The binder covers a largely helical face of its target, a Maf-like protein, where aromatic and aliphatic side chains are bordered by loops and charged residues. The binder is a 92-residue minibinder that meets this face with four helices. Every structure and every judgment of binding here comes from computation, not measurement.

Target sequence: MKIGIIGSMQFTDKMIEVREKLRELGHDAFITDLHKTMIGKTAEEIEKIKLHQKYNMDAIREFWRLMQGADAVLVLNLDKNGIKNYVGGNTLMEIGFAHVLSQKIFMLNPIPEMPYCKTEIEAVKPVIINGDLLKIT

Starting binder, the initial running best: STEEAKKLVDEFLDLVLEYKKNGKNEEDAQKILDFFDDNAEQFEKSFGPSFFMTDEELAAALEAGDDEAVNGIVKMLKILFALKEKKIAAAQ

Predicted structure:
């Protein structure tokens, strides 16, 4: 299936690894070009790029360009800054967009216990795969 | 205002539903992109700075317990999901 991997830009290396594993399983897996631009950059360069993207709403634009014809998203909700199964604001927005597009929503780990987003994520009824990529069907 | 926020999200959702109805073609996808471009200021006015936060700013705000910093995205999703449920119910 055509499946987009979404998550924090901090998770880019893991997202690339999961993309390759999904491709080995026969999926047309992708990440956004915004994530690709972070490869090989210093922390200062990454922050400068993020600031430009923020003011131009590039995350929203890039999501809509790449999700045309996509069947599903996989949320890589890894731990970040001591928060288990972290979902950031941009990822939460992309989950919401995937839901209204009627895309299947898979999550790598259980729904985070983050009060700001827990009920919104529960509302879209994601399929929790607990690290098992074979559950993406 | 709340009514302006609802109208913005309602129009967005109508564009998404038309995109899905017409087979997810590029012309309808471009209308959604154009809608974001044409209404960027209204999105900021209706939902605040949350749409413009970096992941690091959001993470820092959440660690500090600053729920106000993330309210805009949550507000938008609440409106979006409520309107989606209404439109599905009306179609049945």
């Amino acid at each position: 299936m055509k499946i987009g991997i979404i998550g924090s830009m901090q998770f880019t290396d893991k997202m690339i690894e999961v993309r390759e594993k999904l491709r080995e399983l026969g999926h047309d897996a992708f990440i956004t070009d915004l994530h690709k631009t972070m490869i090989g950059k210093t922390a200062e360069e990454i922050e400068k790029i993020k600031l430009h993207q923020k003011y131009n709403m590039d995350a929203i634009r890039e999501f809509w360009r790449l999700m045309q014809g996509a069947d599903a998203v996989l949320v890589l909700n890894l731990d970040k800054n001591g928060i288990k199964n972290y979902v950031g604001g941009n990822t939460l927005m992309e989950i919401g967009f995937a839901h209204v597009l009627s895309q299947k929503i898979f999550m790598l780990n259980p729904i985070p216990e983050m009060p700001y987003c827990k009920t919104e994520i529960e509302a879209v009824k994601p399929v929790i795969i607990n690290g098992d990529l074979l559950k993406i069907t | 205002s709340t009514e302006e926020a609802k109208k913005l999200v309602d129009e967005f959702l109508d564009l998404v539903l038309e995109y899905k109805k017409n087979g997810k073609n590029e012309e309808d996808a471009q209308k959604i992109l154009d809608f974001f471009d044409d209404n960027a200021e209204q999105f900021e006015k209706s939902f605040g700075p949350s749409f413009f936060m970096t992941d690091e700013e959001l993470a820092a705000a959440l660690e500090a317990g600053d729920d106000e910093a993330v309210n805009g995205i949550v507000k938008m999703l609440k409106i979006l999901f409520a309107l989606k449920e209404k439109k599905i119910a009306a179609a049945q």

The first variant pairs the binder mutations I32→W and L58→V. Basically, they push predicted binding sharply downward. In the starting binder, I32 on helix 2 rests against target W64, and L58 on helix 3 covers target G88 and G89. The variant cannot be placed reliably on the target, and the two mutations' effects cannot be separated.

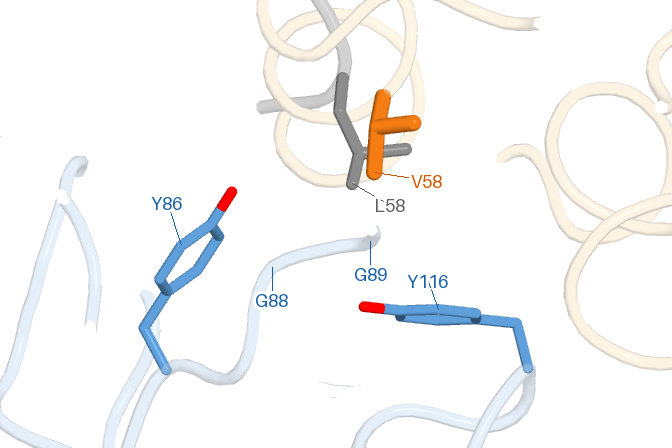
Binder L58→V near target G88, G89 and Y116, with the old side chain gray, the new one orange and target residues blue. Dashes in these pictures mark polar contacts in a single prediction; the text counts only contacts that most of the models share.

For E26→T with M76→I, expected affinity declines steeply from the running best. Binder E26 on helix 2 only grazes target Q68, while M76 on helix 4 lies against target F97. Branched isoleucine may fit that ring less well than flexible methionine, but no dependable complex emerges, and either mutation could be responsible.

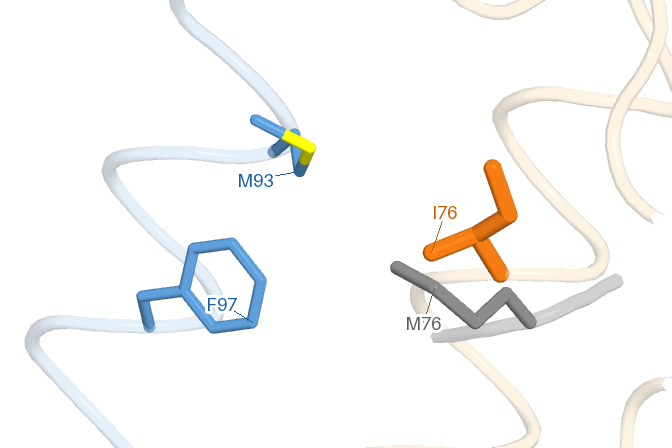
Binder M76→I beside target M93 and F97.

Take Y19→L, on binder helix 1. The computed verdict is a badly impaired binder. Tyrosine contacts target L101, whereas the leucine variant has no trustworthy placement. Hydrophobic character alone seems insufficient here.

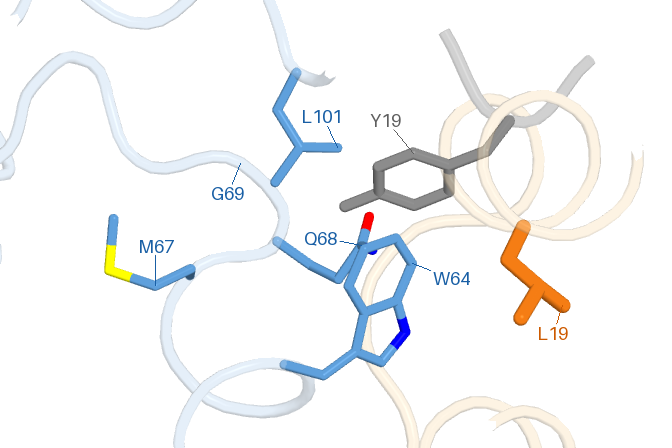
Binder Y19→L near target W64, M67, Q68 and L101.

After D55→T, on helix 3, the binder is predicted to hold the target far more loosely than the running best does. The aspartate only brushes target S8, M9, K80, Y86 and N90, and the variant's docking is uncertain. Such light contacts do not explain so large a loss.

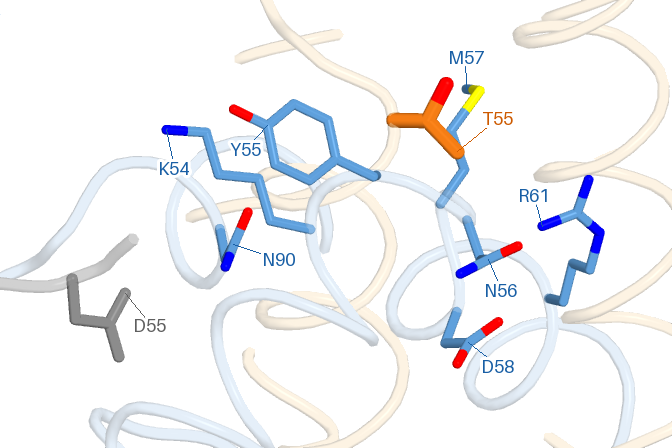
Binder D55→T, overlaid on the earlier design's pose, with target K54, M57, R61 and N90.

What Y19→W does to modelled binding is leave it about as it is. Tryptophan keeps the contact with target L101 and adds target M67 and Q68, while other contacts come and go elsewhere. Set beside the leucine result, this suggests that the position needs a broad aromatic ring, of either kind. The mutation is not kept.

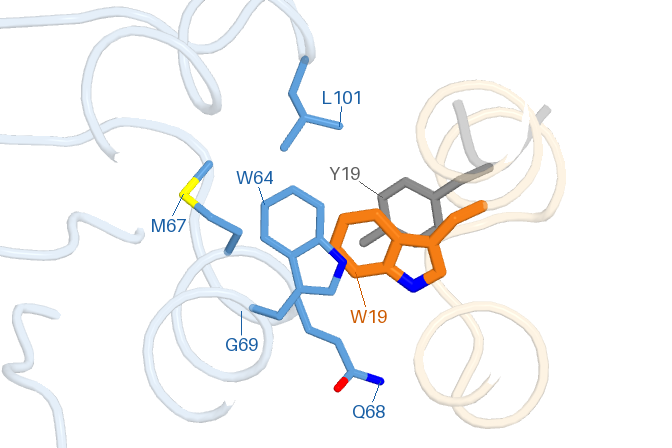
Binder Y19→W near target M67, Q68 and L101.

E63→W, on helix 3, leaves a much weaker binder in the prediction. The glutamate has no steady partner on the target, and the variant yields no reliable complex, so contacts offer no explanation.

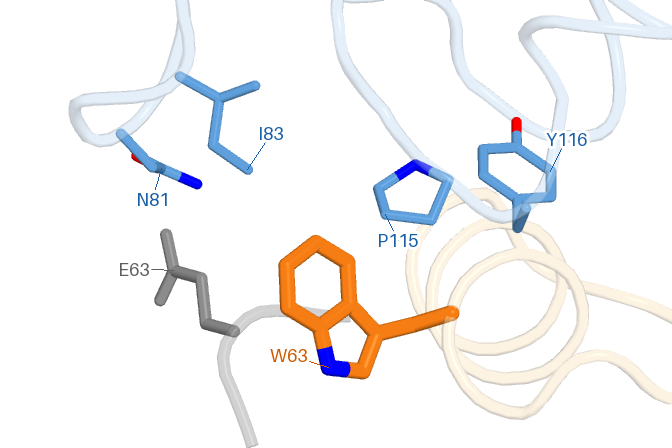
Binder E63→W, overlaid on the earlier design's pose, with target N81, I83 and Y116.

Basically, L80→M drives computed binding far down. Binder L80 on helix 4 sits against target V100; where methionine would settle is unclear. Both are hydrophobic, so the compact, branched shape of leucine may be what matters.

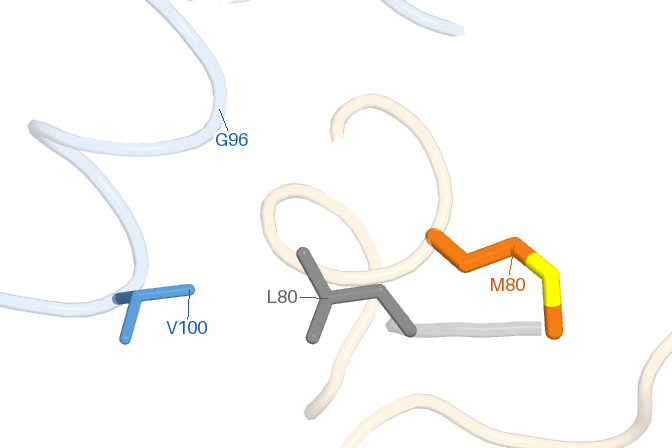
Binder L80→M beside target G96 and V100.

With K20→R and I73→L together, predicted affinity falls far below the running best. Binder K20 on helix 1 touches target L101 and hydrogen-bonds to target S102 and the V100 backbone. Binder I73 on helix 4 meets target G89 and L92. Both swaps preserve chemical class but alter shape, and without a credible complex or single mutants, neither can be blamed alone.

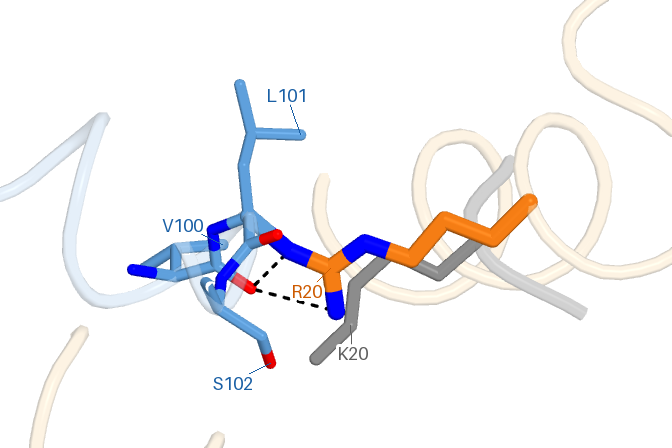
Binder K20→R beside target V100, L101 and S102.

Consider K20→W with K78→G. The model's verdict is a severely impaired binder, with no well-defined position on the target. Tryptophan lacks the amino group that binder K20 offers for hydrogen bonds. Glycine removes the side chain that meets target E120 and may also loosen binder helix 4. Either change could account for the loss.

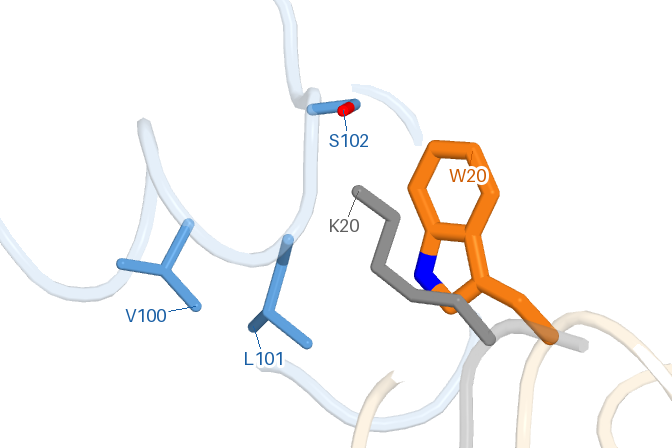
Binder K20→W beside target V100, L101 and S102.

After E26→L and V70→A, the binder's expected grip is much looser than that of the running best. Leucine removes a charge near target Q68, and alanine shortens a helix 4 side chain that leans on target Y116. The new contacts cannot be assigned, and the cause stays open. The starting design remains the running best.

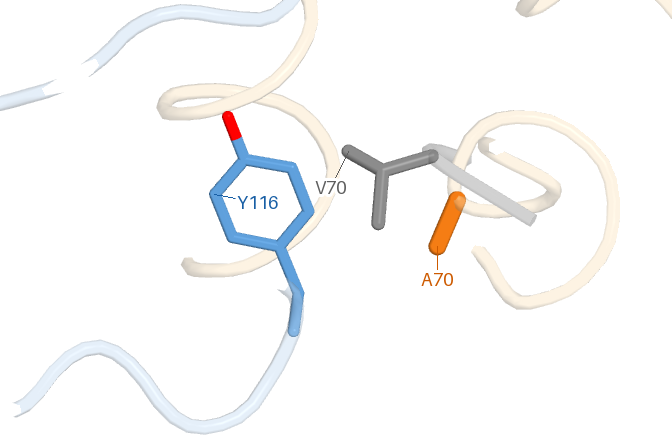
Binder V70→A, overlaid on the earlier design's pose, with target Y116.

L58→F makes for a far stronger predicted binder. Like leucine, phenylalanine covers target G88 and G89, but it also reaches target Y116. Glycines leave the backbone exposed, so a flat ring plausibly lies well on them while engaging the nearby tyrosine. This fits the earlier loss with the smaller valine, although that variant has a second mutation. Among other shifts, binder V70 gives up its contact with target Y116. F58 is carried forward in the new running best.

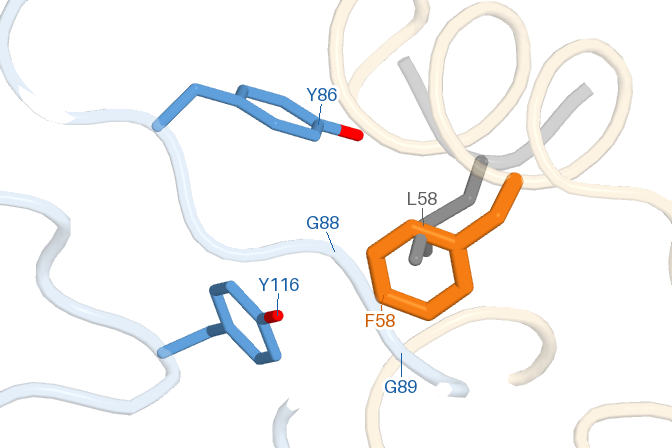
Binder L58→F near target Y86, G88, G89 and Y116.

Put simply, D55→Y sends modelled binding steeply downward. In the running best, binder D55 now touches target M9 and hydrogen-bonds to its backbone. A bulky tyrosine probably cannot reproduce that close polar contact, though the variant's placement is too uncertain to confirm this.

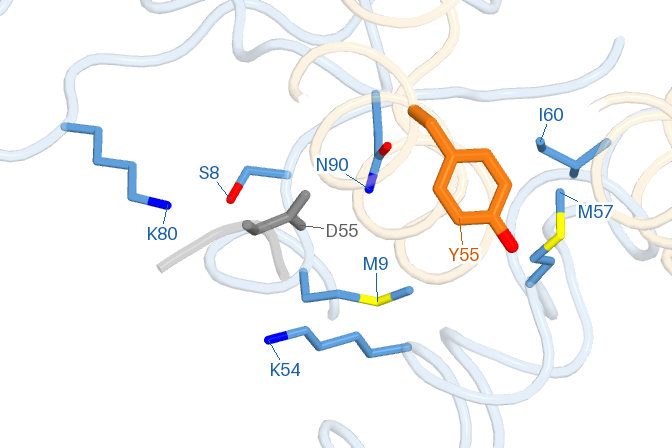
Binder D55→Y, overlaid on the earlier design's pose, with target S8, M9, K80 and N90.

For A29→L with K84→Y, computed affinity improves on the running best. On binder helix 2, A29 touches only target Q68, whereas leucine also reaches target W64 and R65. On binder helix 4, K84 touches target V100, whereas tyrosine also lies against target H99 and hydrogen-bonds to target S102. The larger side chains plausibly bury more surface, outweighing losses such as the salt bridge from binder E57 to target K54. Neither is tested alone, and both pass into the new running best.

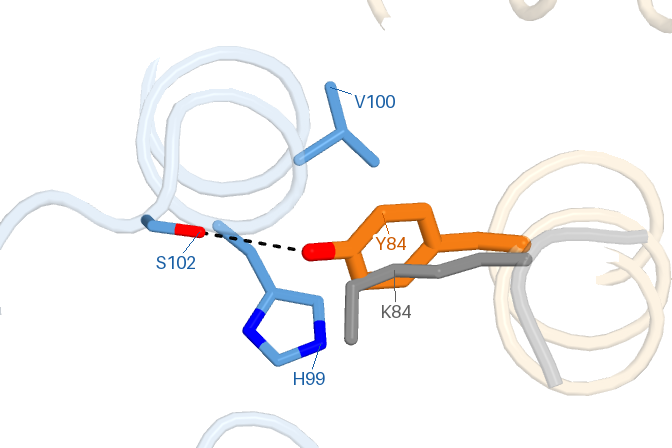
Binder K84→Y beside target H99, V100 and S102.

Now take D55→N. The predicted verdict is a greatly impaired binder, which cannot be docked with confidence. Binder D55 contacts target S8 and hydrogen-bonds to the backbone of target M9. Asparagine is nearly the same size but neutral. Since threonine and tyrosine also fare badly, the carboxylate itself appears to matter.

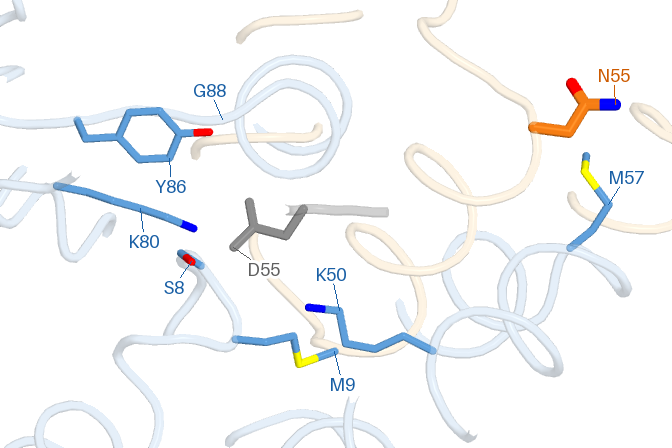
Binder D55→N, overlaid on the earlier design's pose, with target S8, M9, K50 and K80.

After F52→Y, in a binder loop, the modelled hold on the target is about as tight as the running best's. Phenylalanine rests on target M57, while tyrosine merely skims target N56, and binder D55 loses its hydrogen bond to target M9. That bond alone therefore seems not to explain the need for aspartate. F52 stays.

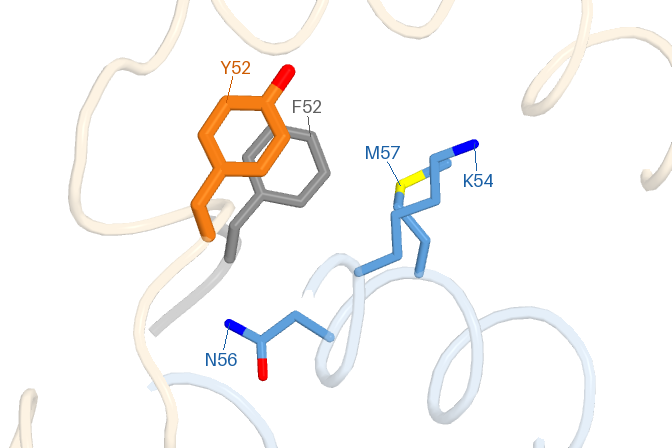
Binder F52→Y near target K54, N56 and M57.

What V16→M and F36→V do to predicted binding is leave it roughly unchanged. On binder helix 2, valine keeps target M57 and I60 but loses the phenylalanine's contacts with target W64 and F97. On binder helix 1, methionine keeps target W64 and V100 and gains F97. One side chain may fill space that the other vacates. Neither mutation is kept.

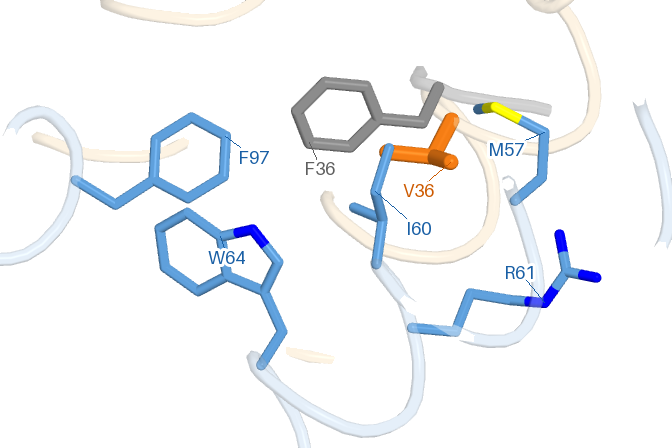
Binder F36→V near target M57, I60, W64 and F97.

The best design overall carries A29→L, L58→F and K84→Y. Its predicted binding is far better than that of the start, and its interface is modelled with confidence.

Final binder sequence: STEEAKKLVDEFLDLVLEYKKNGKNEEDLQKILDFFDDNAEQFEKSFGPSFFMTDEEFAAALEAGDDEAVNGIVKMLKILFALYEKKIAAAQ

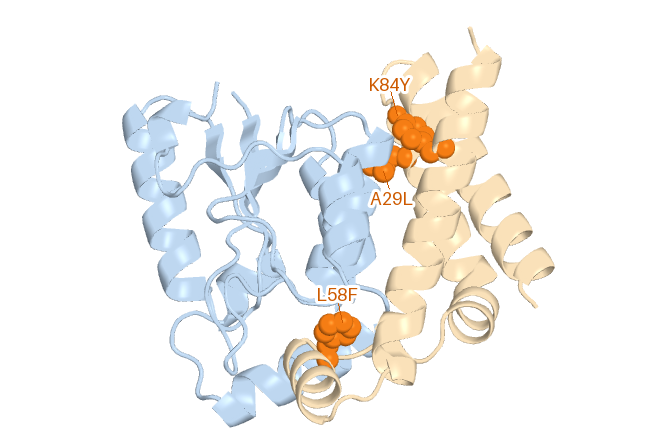
The whole final complex, with the target pale blue, the binder pale orange and side chains that differ from the start as orange spheres.

Against this target, the predictions favor a broad hydrophobic interface with a few specific polar groups. Binder F12, V16, I32, L33 and F36 surround target W64, while binder I73, M76, L77, L80 and F81 follow the target helix from L92 to V100. The clearest gain comes from phenylalanine at binder position 58, spanning target G88, G89 and Y116. Leucine at binder position 29 and tyrosine at 84 are favored as a pair.

The predictions also favor keeping a large aromatic at binder position 19, aspartate at 55 and leucine at 80, and avoiding tryptophan at 63. Binder K20 and its hydrogen bonds look worth preserving, though that evidence comes only from paired mutations. There is some latitude at binder position 52, and at 16 and 36 when changed together. Avoid assuming that a similar side chain is a safe substitute, or that a lightly contacting position is free to change.